Q: The target is an SH3b domain-containing protein: MRPALRNAVMTTTATAVLLGGLAAVATPASAVGSSACTRNDRNHSVWGPNLEWPNIRTGPGVAYKSKGHLDSAGEFWVECSAVNKHGNRWYYGKSLSSGSYGTKGWVAASWF
The starting binder is an antibody Fv: VH: QVQLVQSGAEVKKPGSSVKVSCKASGGISSKYELHWVRQAPGQGLEWMGEILTFINETDYNQRFKGRVTITADESTSTAYMELSSLRSEDTAVYYCARKDGYVLSDVMSIWGQGTLVTVSS VL: DIVMTQTPLSLSVTPGQPASISCRSSQSLLDDKGDNYLHWYLQKPGQSPQLLIYEVSNRASGVPDRFSGSGSGTDFTLKISRVEAEDVGVYYCMQTDQYPPTFGQGTKLEIK

Modelled complex:
């Protein structure tokens, strides 16, 4: 049973859909933890592109502030993911890149 | 090193629209976050919005009430900012900007040269 | 929106003398990790803004060490230990703690 009642509504009509469906509400965006994930992604690493420094954000979208970033070609440990109100998948996990090692947060899946 | 080159100055009438381009060059990746910031003559800086270019995910300053549309064309490494229903108060220099690789937050360290948009009747 | 207030709005300094610019936010910019999302820009006459300091005290690449930043929470200071002619321009603080990012009104620095 998930404790995140303000986001969880839901079986499969899905937390992400409700956040998306209330777009004016979702963007002021308190930090959102792993409880907003809708898919377990089997813990694994992914690596970002060369010469880009993907933001690690406090929630699954560009409207959430950045709390750090991966290094160029940086490693991110993926735990789970959600699809945000824009239809874009965001991974939740932690950075294994040295400049932000251990920083937990959300990174757009399409970086990888 | 990444450079941002913007389209040239424009003169527009009230009620029309303007679309400013921002072309990125010198980078290896076409995947980046791009911001738009404007500055009215003799005034300070105002953030307008941002785009994550390769998924076209945007966020806008609500001050513009849906008059701003930011898009990107990955095939040309060019982003666009369109401002509609122009008013004289929209006379400003419009900048595109992005972070370089050395900063840890959503700061803008690489700026385009700016595009003057003049709105007059 | 977070309001950023700079003082003074104008500053006239003899070359070689120090300068100090204050920035105050309408709410704390400090996160639970102890990071403050406060940054400084310089706009020299006729130029685009340039990043000077990020996250309170980190100098951007190529910024001389006579520039320093300090502060936490709601009160922040930019200092120039010895002003040079090339330091002329308008200085802006900016916060990225909450969207939209917002700038202070600017402080114009002149040589007298």
């Amino acid at each position: 049973m998930r404790p995140a009642l303000r986001n969880a509504v839901m079986t499969t009509t899905a937390t992400a859909v409700l956040l998306g469906g209330l777009a004016a509400v979702a963007t002021p965006a308190s930090a959102v933890g792993s409880s907003a994930c809708t898919r377990n992604d089997r813990n694994h690493s992914v690596w970002g592109p060369n010469l880009e420094w993907p933001n690690i954000r406090t929630g699954p979208g560009v409207a959430y502030k950045s709390k750090g970033h991966l290094d160029s070609a940086g490693e991110f440990w993926v735990e789970c993911s959600a699809v945000n109100k824009h239809g874009n998948r965001w991974y939740y996990g932690k950075s294994l890149s040295s400049g932000s090692y251990g920083t937990k947060g959300w990174v757009a899946a399409s970086w990888f | 090193q990444v450079q941002l080159v913007q389209s040239g100055a424009e003169v527009k009438k009230p009620g029309s629209s303007v679309k400013v381009s921002c072309k990125a060059s010198g980078g290896i990746s076409s995947k980046y976050e791009l911001h738009w910031v404007r500055q009215a003559p003799g005034q300070g800086l105002e953030w307008m919005g941002e785009i994550l270019t390769f998924i076209n995910e945007t966020d806008y300053n609500q001050r513009f009430k849906g008059r701003v549309t930011i898009t990107a064309d990955e095939s040309t490494s060019t982003a666009y900012m369109e401002l509609s229903s122009l008013r004289s108060e929209d006379t400003a220099v419009y900048y595109c900007a992005r972070k370089d690789g050395y900063v840890l937050s959503d700061v803008m360290s690489i700026w385009g040269q700016g595009t003057l948009v003049t709105v007059s009747s | 929106d977070i309001v950023m207030t700079q003082t003074p709005l104008s500053l006239s300094v003899t070359p070689g003398q120090p300068a100090s610019i204050s920035c105050r936010s309408s709410q704390s910019l400090l996160d639970d990790k102890g990071d403050n999302y406060l940054h400084w820009y310089l706009q020299k006459p006729g130029q685009s803004p340039q990043l000077l300091i990020y996250e309170v005290s980190n100098r951007a690449s190529g910024v001389p060490d006579r520039f320093s930043g300090s502060g936490s929470g709601t009160d922040f200071t930019l200092k120039i230990s010895r002003v040079e002619a090339e330091d002329v321009g308008v200085y802006y603080c900016m916060q990225t703690d909450q969207y939209p990012p917002t700038f202070g009104q600017g402080t114009k620095l002149e040589i007298k």
How does it sit?

A: All structures and binding outcomes here are computed, not measured. Binder residues are marked HC (heavy chain) or LC (light chain), numbered sequentially along each; unmarked residues are the target's.

HC E33, HC E50 and HC D106 form salt bridges with R57, and LC D97 forms one with K65. HC E57 hydrogen-bonds to N84, N88, W90 and the V62 backbone. HC K31, HC L52 and HC F54 rest against W111, while CDR-H3 reaches W53 and H69.

Q: Assess whether HC E33Y/D106W damages binding to the target.

A: It does; predicted binding suffers badly. Both acids paired with R57 and hydrogen-bonded to N55, and the mutant cannot be placed reliably. Bulky neutral rings probably suit this charged spot poorly, though neither replacement is tested alone.

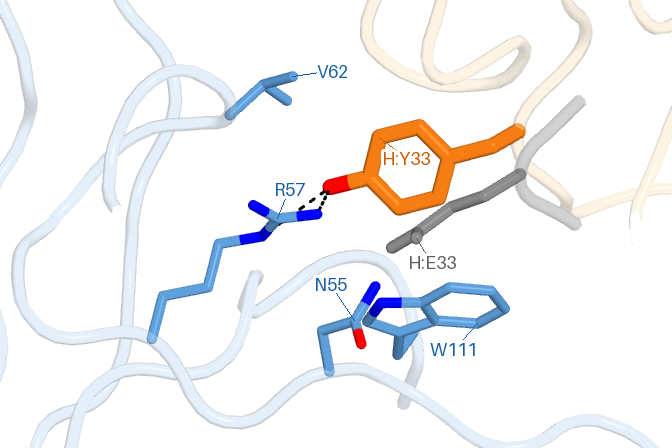
HC E33Y, with the old side chain gray, the new one orange, and target N55, R57, V62 and W111 blue. Dashes in these pictures mark polar contacts in a single prediction; the text goes by what most predictions agree on, which may be fewer bonds.

Q: Does the binder bind better with HC G101I?

A: No, it is predicted to be far worse. The glycine only grazed W53, yet with isoleucine no dependable binding mode emerges. The loop may need glycine's small size or flexibility.

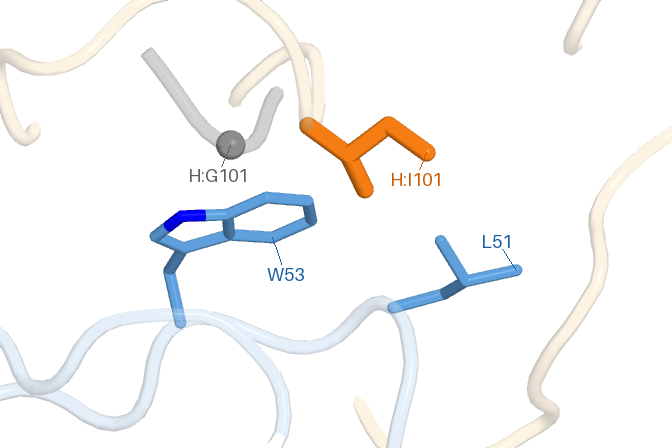
HC G101I with target L51 and W53.

Q: What happens when the binder carries HC E57R?

A: Binding is expected to deteriorate sharply. Glutamate's hydrogen-bond network gives way to an uncertain placement, plausibly because arginine, longer and positive, cannot accept those bonds.

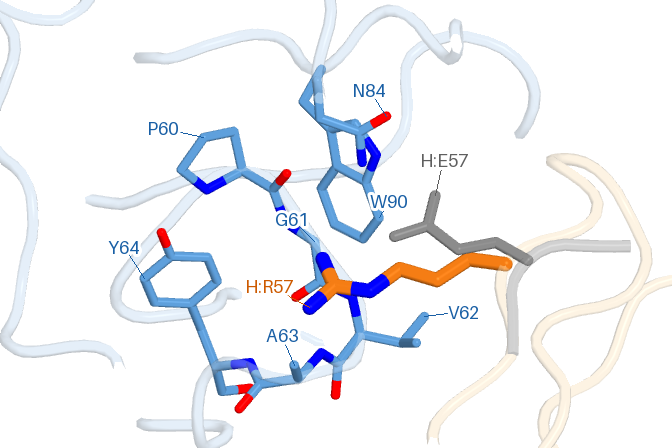
HC E57R laid onto the earlier pose, with target V62, N84 and W90.

Q: Say we engineer in HC L104S/LC L30V. Gain, loss, or no real change?

A: A predicted gain, and this becomes the parent sequence. HC L104 leaned on H69; the serine lies against G68 and hydrogen-bonds through its backbone to S66 and G68, although HC K99 stops packing against W53. LC position 30 has no lasting contact either way, so the serine is the likelier contributor, but that is unproven.

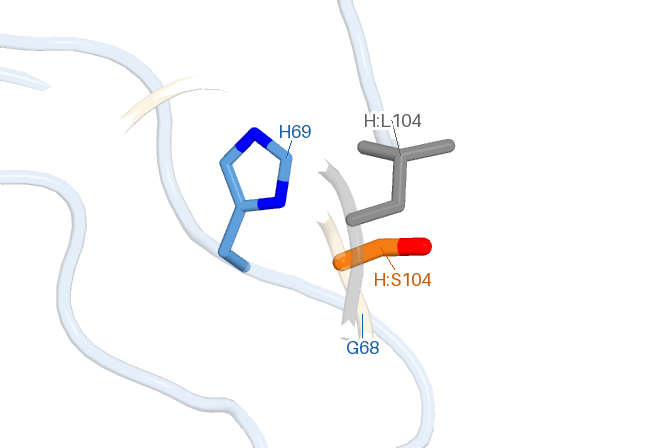
HC L104S with target G68 and H69.

Q: Assess whether LC Q98V damages binding.

A: It doesn't; modelled binding is stable. A glancing contact with P28 and the hydrogen bond from LC Y99 to R57 disappear at little apparent cost. The replacement is not kept.

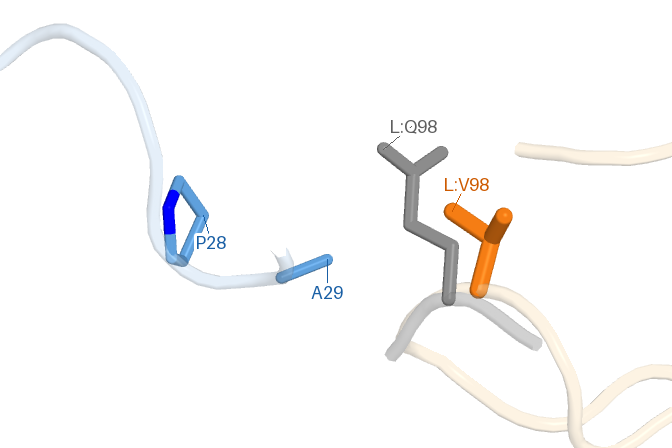
LC Q98V with target P28 and A29.

Q: Is binding better with HC G101P?

A: No, it is computed to be worse. Proline skims W53 and H69 as glycine did, but HC K99 loses its bond to the W53 backbone and HC L52 its packing with W111. A stiffer loop may unsettle these contacts.

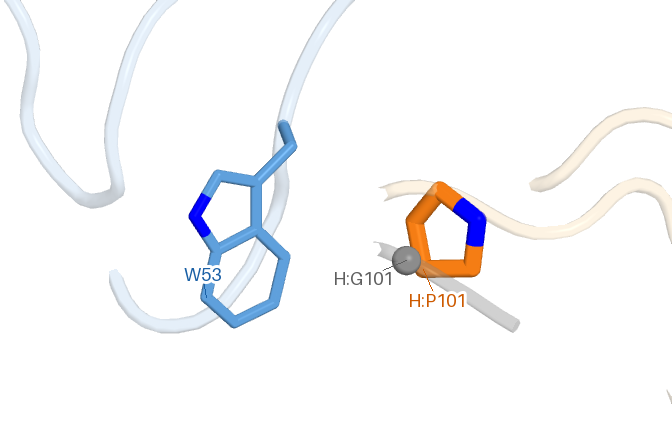
HC G101P with target W53, the old binder laid onto the new pose.

Q: What happens with HC F54Y?

A: Predicted binding deteriorates. Phenylalanine sat against S110 and W111, whereas tyrosine only brushes S110. There may be no room for the added hydroxyl.

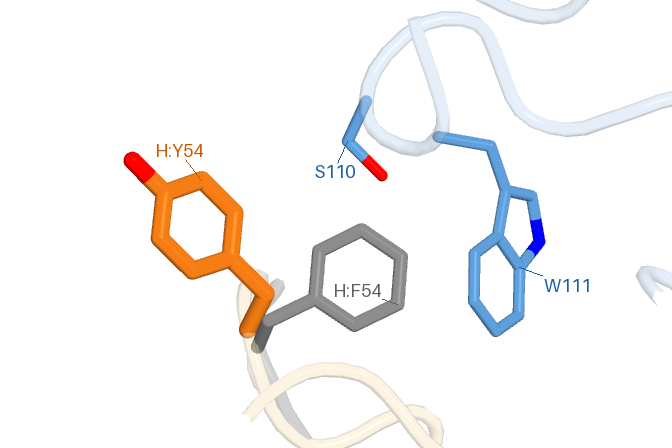
HC F54Y with target S110 and W111.

Q: Say we put in HC F54H. Gain, loss, or no real change?

A: A computed gain, making this the parent sequence. Histidine keeps the packing against S110 and W111 and adds a hydrogen bond to S110. A compact ring with its own polar atoms seems to fit where the longer tyrosine does not.

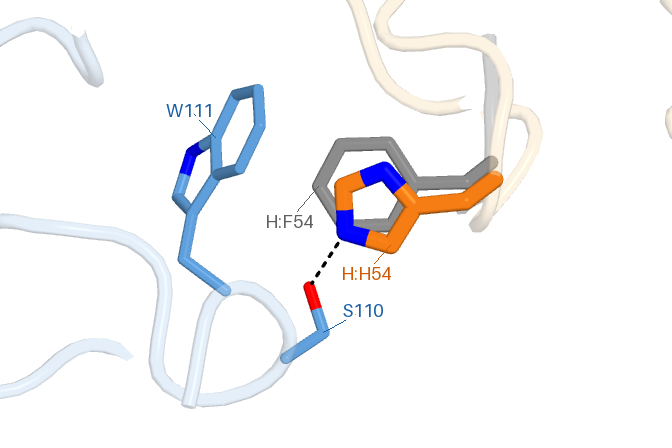
HC F54H with target S110 and W111.

Q: Assess whether HC I28T/S105T damages binding.

A: It does; predicted binding suffers. HC T28 still meets L51, but HC T105 only grazes N55 and S66, where serine nestled against S66. Either the extra methyl there or the smaller hydrophobic surface beside L51 could be responsible.

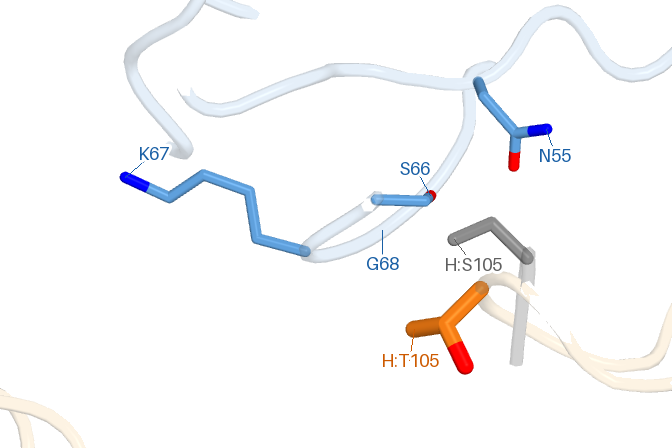
HC S105T with target N55, S66, K67 and G68.

Q: Does the binder do better with HC I28T/G101I?

A: No, the prediction is worse. HC T28 retains L51 and HC I101 now presses against L51 and E52, but HC S29 loses its packing with E52 and HC D106 its bond to the S66 backbone. This fits a preference for glycine, though the threonine may share the blame.

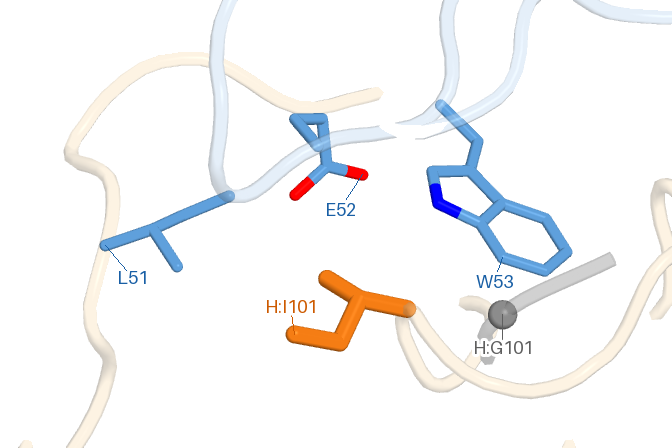
HC G101I with target L51, E52 and W53.

Q: What happens when it carries HC Y102G/LC Y99R?

A: Binding is expected to improve, and this mutant becomes the parent sequence. The glycine gives up tyrosine's contact with W53. LC Y99 bonded to R57 and lay against A63 and K65; arginine instead bonds to the V62 backbone, with its positive charge near R57. HC D106 also loses its salt bridge to R57. These contacts do not readily explain the gain.

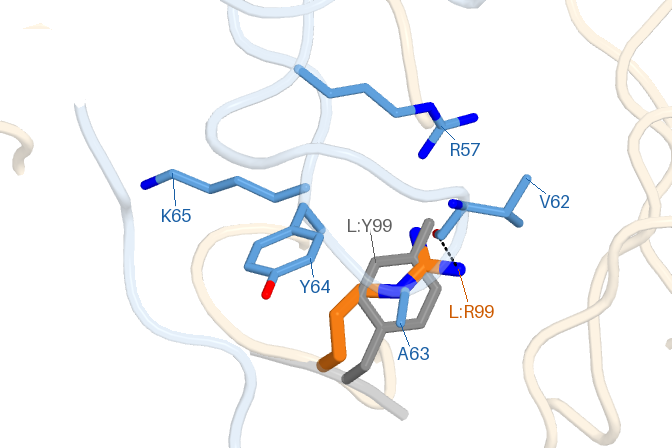
LC Y99R with target R57, V62, A63 and K65.

Q: Say we introduce HC I55Q/E57L. Gain, loss, or no real change?

A: A large predicted loss. HC I55 rested on N88 beside the HC E57 network, and the mutant finds no convincing position on the target. Leucine's side chain cannot hydrogen-bond, a likely cause, although glutamine may contribute.

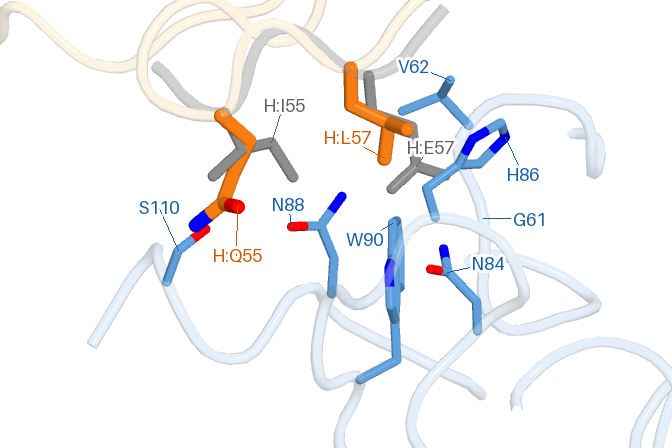
HC I55Q/E57L with target V62, N84, H86, N88 and W90.

Q: Assess whether HC E57R damages binding in the current parent sequence.

A: It does; modelled binding suffers heavily. This time arginine settles against H86 and N88, bonding to H86, and HC K31 gains a bond to the S110 backbone. That apparently cannot replace glutamate's bonds to V62, N84, N88 and W90.

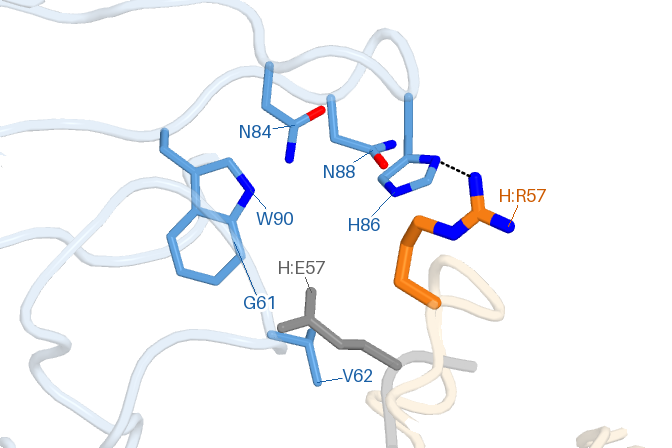
HC E57R with target V62, N84, H86, N88 and W90.

Q: Is the target bound better with HC K31T/D59G?

A: No, far worse in the prediction. HC T31 keeps the W111 contact and bonds to E52, while LC R99 gains contacts with Y64 and K65. However, HC G59 scarcely reaches V62 and A63, which aspartate lay against. Losing that support, or lysine's reach and charge, may outweigh the additions.

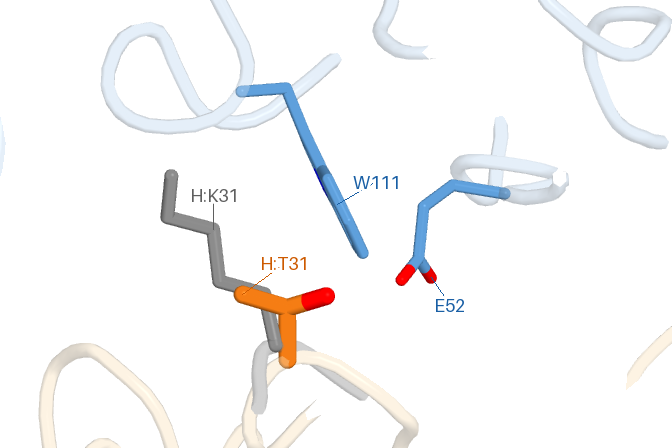
HC K31T with target E52 and W111.

Q: What happens with HC E57A/D59I?

A: Computed binding deteriorates greatly. HC I59 still covers V62 and A63, but HC A57 retains only packing with V62. The binder shifts, and HC E50 loses its V62 contact. The missing glutamate network is again the likeliest explanation.

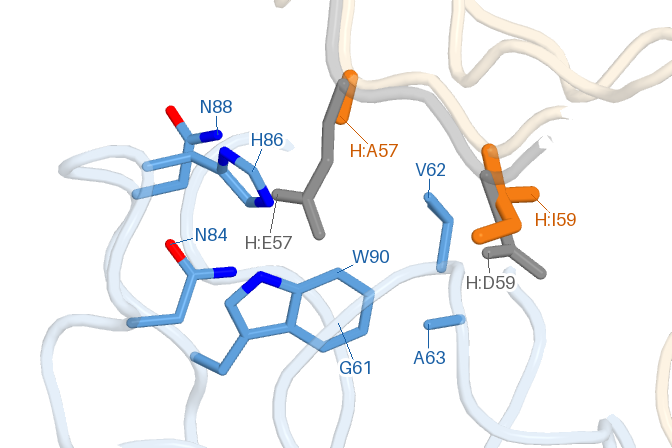
HC E57A/D59I with target V62, A63, N84, N88 and W90.

Q: Say we engineer in HC K31L/LC D97E. Gain, loss, or no real change?

A: A steep predicted loss. Leucine gives up lysine's contact with W111, and LC E97 keeps the K65 salt bridge but not the backbone hydrogen bond. HC L52 picks up W90 while HC S29 stops packing against E52. Side-chain length may matter at either replaced position.

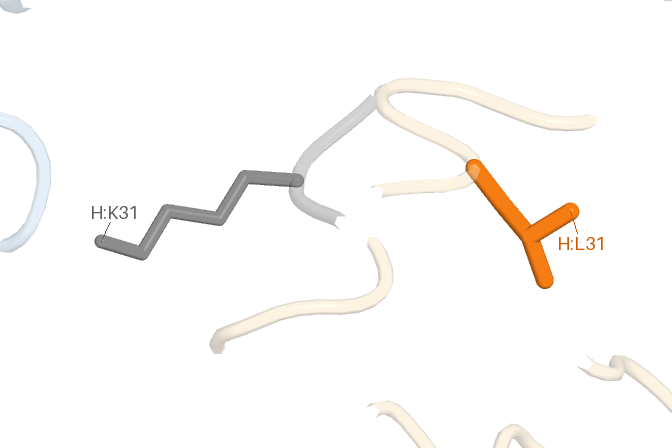
HC K31L, the old binder laid onto the new pose, with no target residue near enough to draw.

Q: Which design comes out best?

A: The one carrying HC F54H/Y102G/L104S and LC L30V/Y99R, predicted to bind far better than the start, with a confidently modelled interface: VH: QVQLVQSGAEVKKPGSSVKVSCKASGGISSKYELHWVRQAPGQGLEWMGEILTHINETDYNQRFKGRVTITADESTSTAYMELSSLRSEDTAVYYCARKDGGVSSDVMSIWGQGTLVTVSS VL: DIVMTQTPLSLSVTPGQPASISCRSSQSLVDDKGDNYLHWYLQKPGQSPQLLIYEVSNRASGVPDRFSGSGSGTDFTLKISRVEAEDVGVYYCMQTDQRPPTFGQGTKLEIK

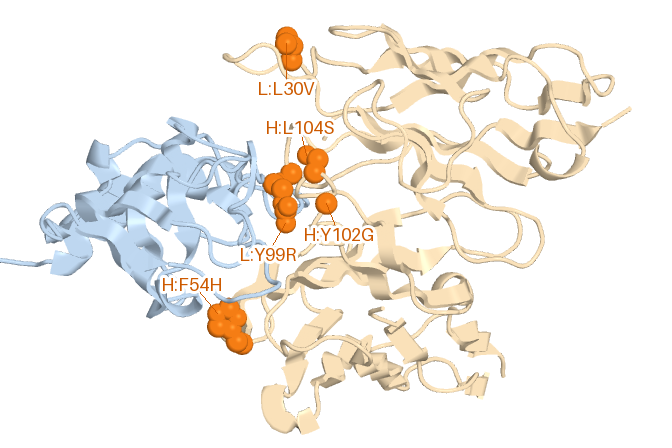
The whole final complex, target pale blue and binder pale orange, with side chains that differ from the start as orange spheres.

Q: What does this target want from a binder?

A: Above all, the predictions favor HC E57, a hydrogen-bond acceptor for N84, N88, W90 and the V62 backbone; every mutant lacking it fares far worse. They also favor a compact polar ring, HC H54, against S110 and W111, and glycine at HC position 101.

Evidence from paired replacements is less direct. It supports the acids HC E33 facing R57 and LC D97 facing K65, the long HC K31 along W111, HC D59 against V62 and A63, and small CDR-H3 residues: HC G102, HC S104 and HC S105.

The predictions argue against tyrosine at HC position 54, isoleucine or proline at HC position 101, and exchanging the acids around R57 for large aromatics. A new contact alone is no sign of improvement, since several mutants gain one and still fare worse.